Minibinder variants against a putative pre-16S rRNA nuclease

The target was a bacterial putative pre-16S rRNA nuclease.

Target sequence: MIKTVLGFDFGTKYIGVAVGYTSPLMAQPLTSLIAQKGEPPWKEIDTLIKTWSPDALIVGMPLNMDGSEQPMTQSAGLFSENLKQRFHLPIFAVDERLTTIEARARLFSSGGYKALQKKAIDSVSAQLIVEMWLESTRYE

Starting binder sequence: SLEEVEANFERFNAMIKAGFEELKKRYSKKEAKEAMQYFARGFYKFHAEIYKRRSEKAYEIVLRHGKEILEWLEKQ

The predicted pose of the binder on its target:
Amino acid sequence: MIKTVLGFDFGTKYIGVAVGYTSPLMAQPLTSLIAQKGEPPWKEIDTLIKTWSPDALIVGMPLNMDGSEQPMTQSAGLFSENLKQRFHLPIFAVDERLTTIEARARLFSSGGYKALQKKAIDSVSAQLIVEMWLESTRYE
Amino acid sequence: SLEEVEANFERFNAMIKAGFEELKKRYSKKEAKEAMQYFARGFYKFHAEIYKRRSEKAYEIVLRHGKEILEWLEKQ
């Protein structure tokens, strides 16, 4: 049974992180990690894993609308493989194409809260990735 | 900077309060409180561990904001 997940919005300079729970169903932004020369900060990721003890990890996959890969897709895939090798946890990909309509609707309903636009943007993006994964598992 | 650390954790605490209000729309007040307390404890445990290695002054700021949000949640 998956109860707790960590979600990642991978980037070569910054990696957004959020935590998700299946009961109660929620996601919260957690941090923005800094990658050095494209290398993820594995010590901080290890600390996240030890602190939250997730049952699974979620990685956003930035695909083109036709389903083809873009350069960031390959980098996110390598990051996912490294997570699998290091932590031996289930890894789930979230197709970011499927978030566009939901993200716009969610931003519109929230009124575009200005305080969330700065350094927390990466962690809020990870929150949206986790929310999408949680919603997909709830209705199955 | 220490000013940036202050602003960041003020913002995170605002998001924790907003998360509590959002959960109350779908769950009991008790469930929302317990979920946000569980999250906030893990959140501040992680950040305190990170900042303890970087700066004693930033670490103290993190601990103060953690105490503030946990006290706020307890009163709910």

All structures and outcomes described here were computed, and none was confirmed by experiment.

Trial 1. Versus the starting design, which served as the first reference, E4A was predicted to bind far worse. The binder's E4, in helix 1, had no stable contact with the target, yet with alanine there the binder could no longer be placed with confidence. The contacts did not explain this loss, and E4 was retained.

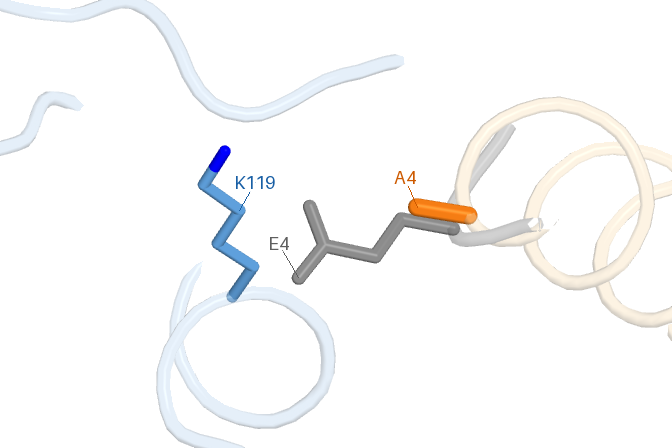
E4A is shown with target K119, with the old side chain in gray, the new one in orange and the target in blue. The close-ups each come from a single predicted structure, whose polar contacts are dashed; a bond that most other predictions lack is treated as absent in the text.

Trial 2. The A35L variant's predicted grip on the target was far looser than the reference's. A35, in binder helix 2, had rested against target P24, whereas the leucine variant had no reliable binding position. A branched, much longer side chain may have been hard to fit where a methyl group already reached the target loop. The replacement was dropped.

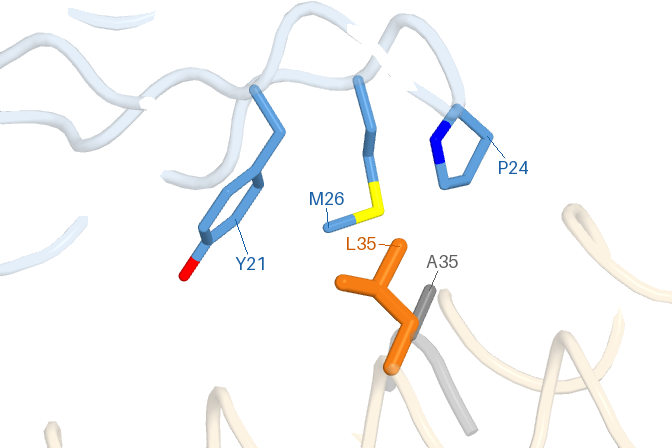
A35L is shown with target Y21, P24 and M26.

Trial 3. In the model, E49D made the binder much less sticky toward the target. E49, in binder helix 2, had only grazed target T47, and the aspartate variant gave no dependable complex. Aspartate keeps the charge but is shorter and less suited to a helix, which may have mattered more than so faint a contact. E49 stayed.

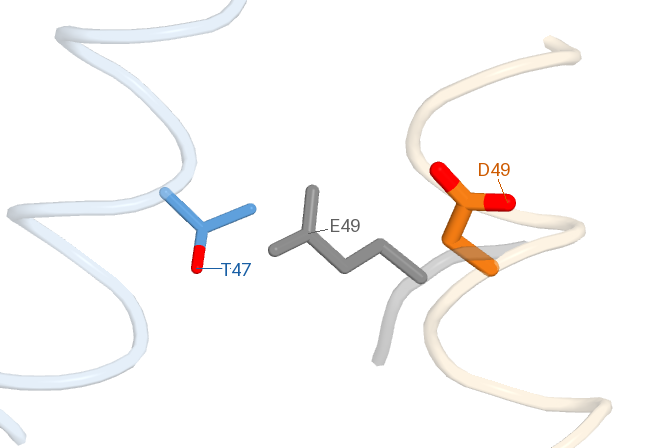
E49D is shown with target T47.

Trial 4. Y27L appeared strongly detrimental to predicted binding. From a binder loop, Y27 had lain against target P24 and formed a hydrogen bond to the backbone of target L25. With leucine, which is hydrophobic but has neither a flat ring nor a hydroxyl, the binder's placement became uncertain. Either loss could have contributed, and the reference was unchanged.

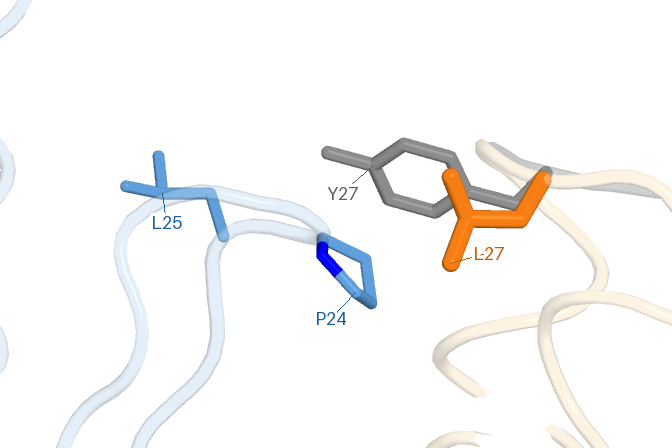
Y27L is overlaid on the reference's pose, with target P24 and L25.

Trial 5. Versus the reference, Y27M was predicted to bind far worse. The tyrosine's contacts with target P24 and L25 gave way to a complex that could not be modelled reliably. Methionine is more flexible than leucine, so its failure suggested that an adaptable hydrophobic chain was not enough at this position. It was not kept.

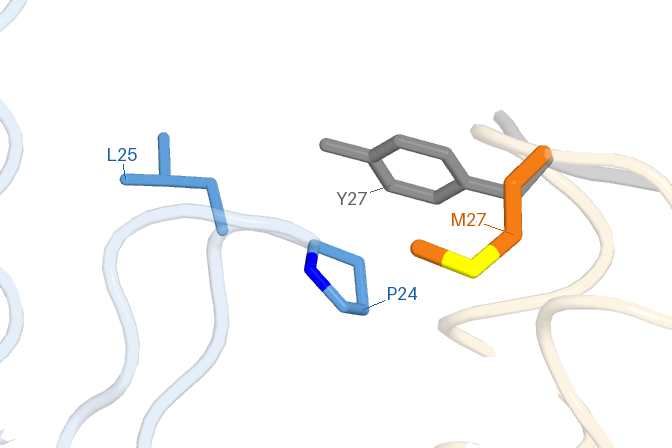
Y27M is overlaid on the reference's pose, with target P24 and L25.

Trial 6. The Y27Q variant's modelled grip was far looser than the reference's. Glutamine could in principle have donated a hydrogen bond to the backbone of target L25, but it offered no ring to cover target P24, and no convincing bound arrangement emerged. Y27 remained. Since even the replacement at E4 had produced the same collapse, the starting design may have been marginal, which limited what these losses revealed about individual positions.

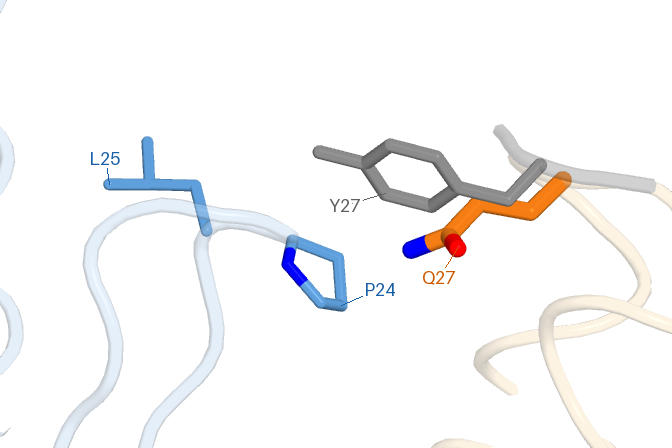
Y27Q is shown with target P24 and L25.

Trial 7. F43A made the binder stickier toward the target in the prediction. F43, in binder helix 2, had pressed against target L30, while alanine only brushed target L30 and W52. Elsewhere, binder A35 gained contact with target M26, and binder E49 settled against target T47. The large ring had plausibly kept the helix from seating well, so that giving up a local contact improved the wider fit. This variant became the reference.

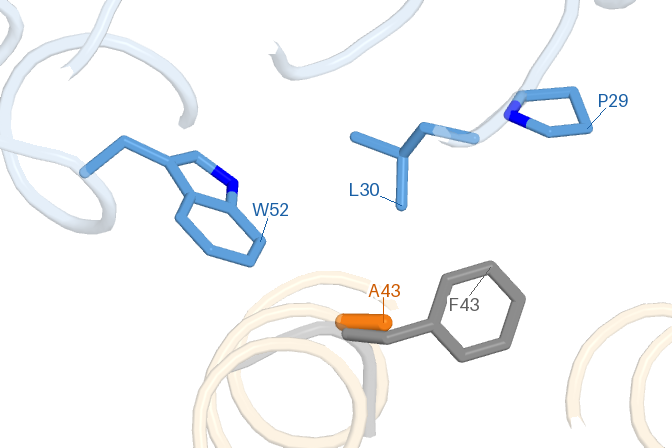
F43A is shown with target P29, L30 and W52.

Trial 8. R11S appeared beneficial to computed binding. R11, in binder helix 1, had leaned on target Q117, outside the main binding site, whereas serine made no lasting target contact. Removing a long, positively charged side chain may have relieved an awkward peripheral encounter, although no new contact accounted for the gain. R11S was carried forward with F43A.

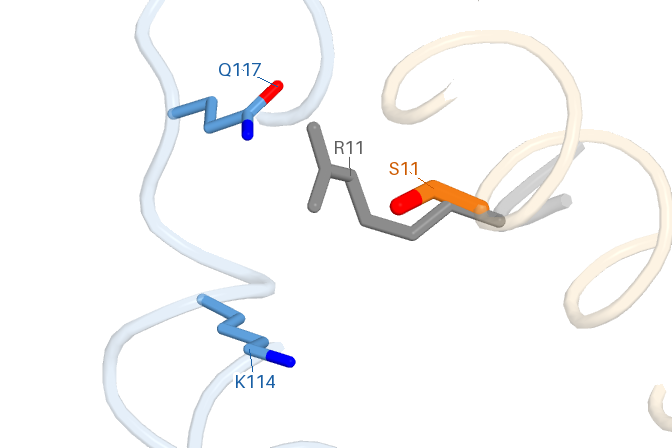
R11S is shown with target K114 and Q117.

Trial 9. Versus the updated reference, M36Q was predicted to bind worse. M36, in binder helix 2, had nestled against target M26 and Q28. Glutamine exchanged that packing for a hydrogen bond to target Q28, and binder Y38 picked up contact with target W52. The new interactions apparently did not repay the loss of nonpolar packing, perhaps because an amide must shed bound water to enter an interface. M36 was retained.

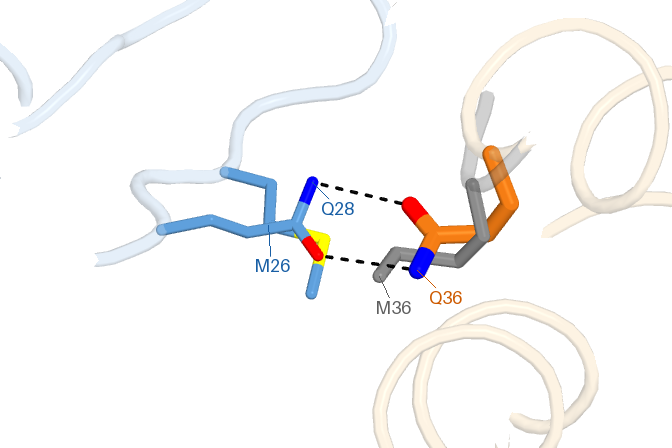
M36Q is shown with target M26 and Q28.

Trial 10. The Y27F variant's predicted grip was about as tight as the reference's. Phenylalanine still lay against target P24 but lacked the hydrogen bond to the backbone of target L25, and binder M36 lost contact with target M26. The hydroxyl therefore seemed dispensable, pointing to the aromatic ring as the useful feature, although leucine, methionine and glutamine had been tested in a design predicted to bind more weakly. The reference kept Y27.

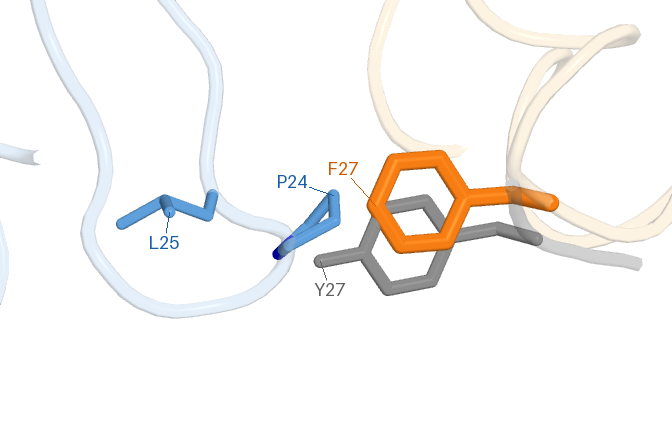
Y27F is shown with target P24 and L25.

Trial 11. I50V left the modelled binder about as sticky toward the target as before. At this position in binder helix 2, both isoleucine and valine sat against target E44. The side chains share the same branching near the backbone, and isoleucine's extra carbon seemed to add little. The replacement was not adopted.

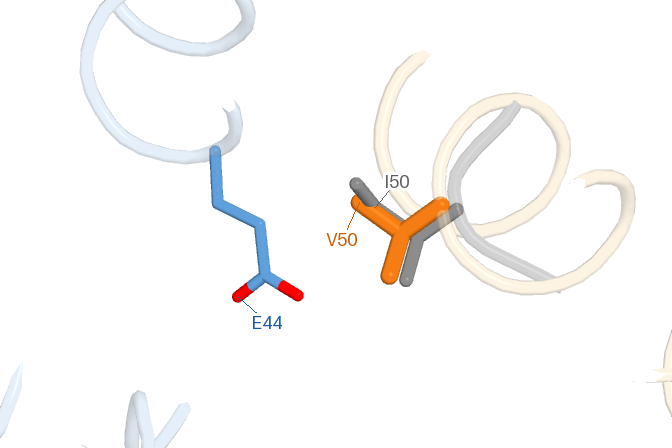
I50V is shown with target E44.

Trial 12. Y38R appeared beneficial to predicted binding. Y38, in binder helix 2, had rested on target Y21. Arginine preserved that contact and added a hydrogen bond to target T4, while the backbone of binder F39 gained a hydrogen bond to target Y21. Arginine probably suited these strand residues because its long stem can lie along an aromatic ring while its tip reaches a polar partner. Y38R joined F43A and R11S in the reference.

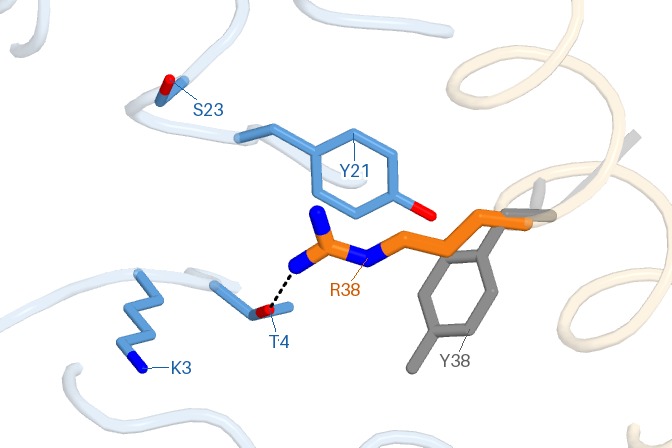
Y38R is shown with target K3, T4, Y21 and S23.

Trial 13. Versus this reference, G42P was predicted to bind about equally well. G42, in binder helix 2, had only skimmed target T51 and W52. Proline made fuller contact with target W52, as did binder A43. However, the hydrogen bonds from binder R38 to target T4 and between the binder's F39 backbone and target Y21 disappeared, along with the contact between binder K45 and target T51. Proline tends to distort helices, and the gains and losses may have cancelled. G42 stayed.

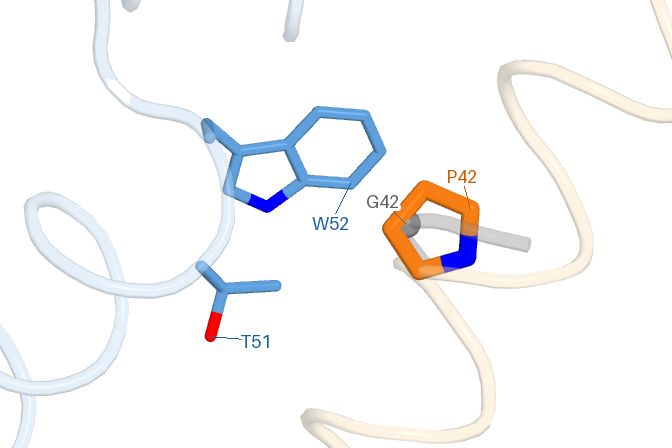
G42P is shown with target T51 and W52.

Trial 14. The G42Y variant's computed grip was not appreciably tighter or looser than the reference's. Tyrosine turned glycine's glancing contact into packing against target W52, which binder A43 also reached. Binder R38 again lost its hydrogen bond to target T4, and binder F39 lost both its backbone hydrogen bond and its packing with target Y21. As with proline, filling this space seemed to trade one part of the interface for another. The replacement was set aside.

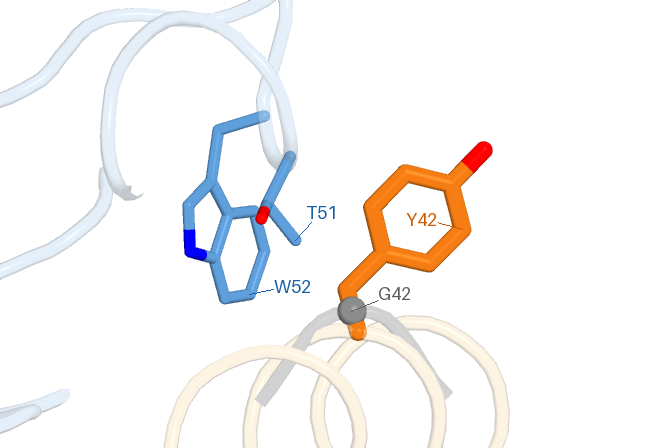
G42Y is shown with target T51 and W52.

Trial 15. In the prediction, Y27R made the binder much less sticky toward the target. Where tyrosine had engaged target P24 and the backbone of target L25, arginine left the binder without a trustworthy position. Its length and hydrogen-bond donors apparently could not stand in for an aromatic ring against proline. That this happened even in the improved design strengthened the case for the ring, and Y27 was kept.

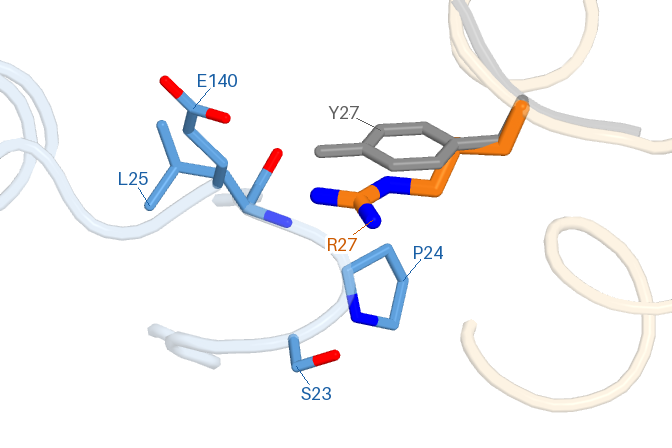
Y27R is overlaid on the reference's pose, with target S23, P24, L25 and E140.

Trial 16. A35V appeared largely inconsequential for predicted binding. Binder A35 had touched target P24, and valine extended this to target Y21 and M26. At the same time, binder M36 lost contact with target M26, and the hydrogen bonds linking binder R38 and F39 to target T4 and Y21 were lost. The extra bulk seemed to displace about as much as it added, and A35 remained.

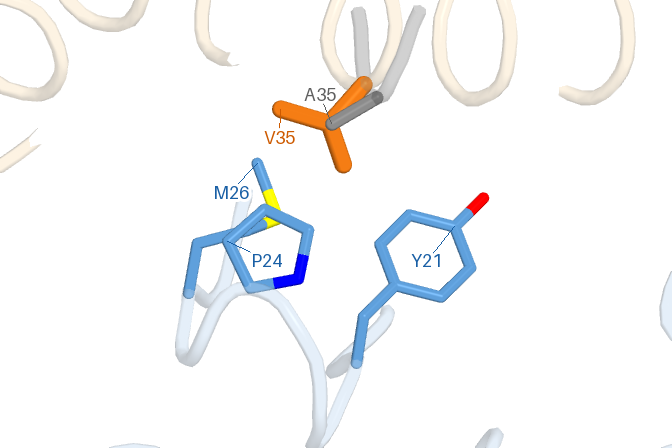
A35V is shown with target Y21, P24 and M26.

The best design overall was the reference established in trial 12. It carried R11S, Y38R and F43A, had a confidently modelled interface, and was predicted to bind far better than the starting design.

Final binder sequence: SLEEVEANFESFNAMIKAGFEELKKRYSKKEAKEAMQRFARGAYKFHAEIYKRRSEKAYEIVLRHGKEILEWLEKQ

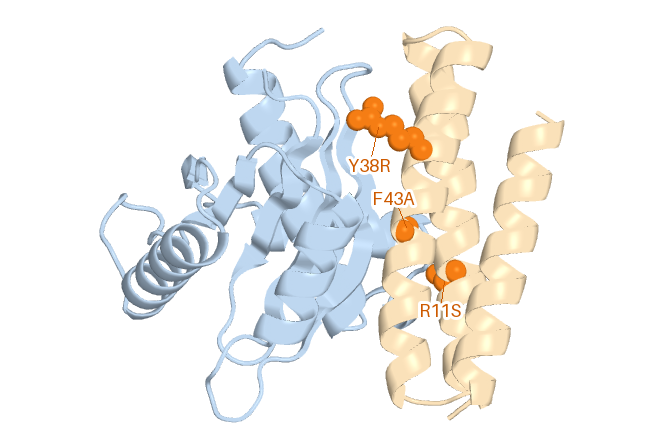
The final complex is shown with the target in pale blue, the binder in pale orange and the side chains of binder S11, R38 and A43 as orange spheres.

The predictions favored a mostly hydrophobic binding face supported by hydrogen bonds. Binder F39 covered target V19, Y21, Q28, L30 and W52, and binder F46 covered target T31, T47, L48 and T51. Binder F12, M15 and L23 met target L30, P29 and M26, respectively, while binder R26 and H47 hydrogen-bonded to the target backbone at L25 and L30. None of these binder positions was varied, so their importance was inferred from contacts alone.

Among the binder positions tested, the predictions favored an aromatic ring at 27 against target P24, methionine over glutamine at 36, arginine at 38 beside target T4 and Y21, and small side chains at 11 and 43. Alanine or valine served at 35, as did isoleucine or valine at 50, and enlarging G42 brought no net benefit. The clearest things to avoid were a nonaromatic residue at 27, phenylalanine's bulk at 43 and the exchange of packing for a polar contact at 36. A35L, E49D and E4A were also strongly disfavored, although each was tested only in the apparently fragile starting design.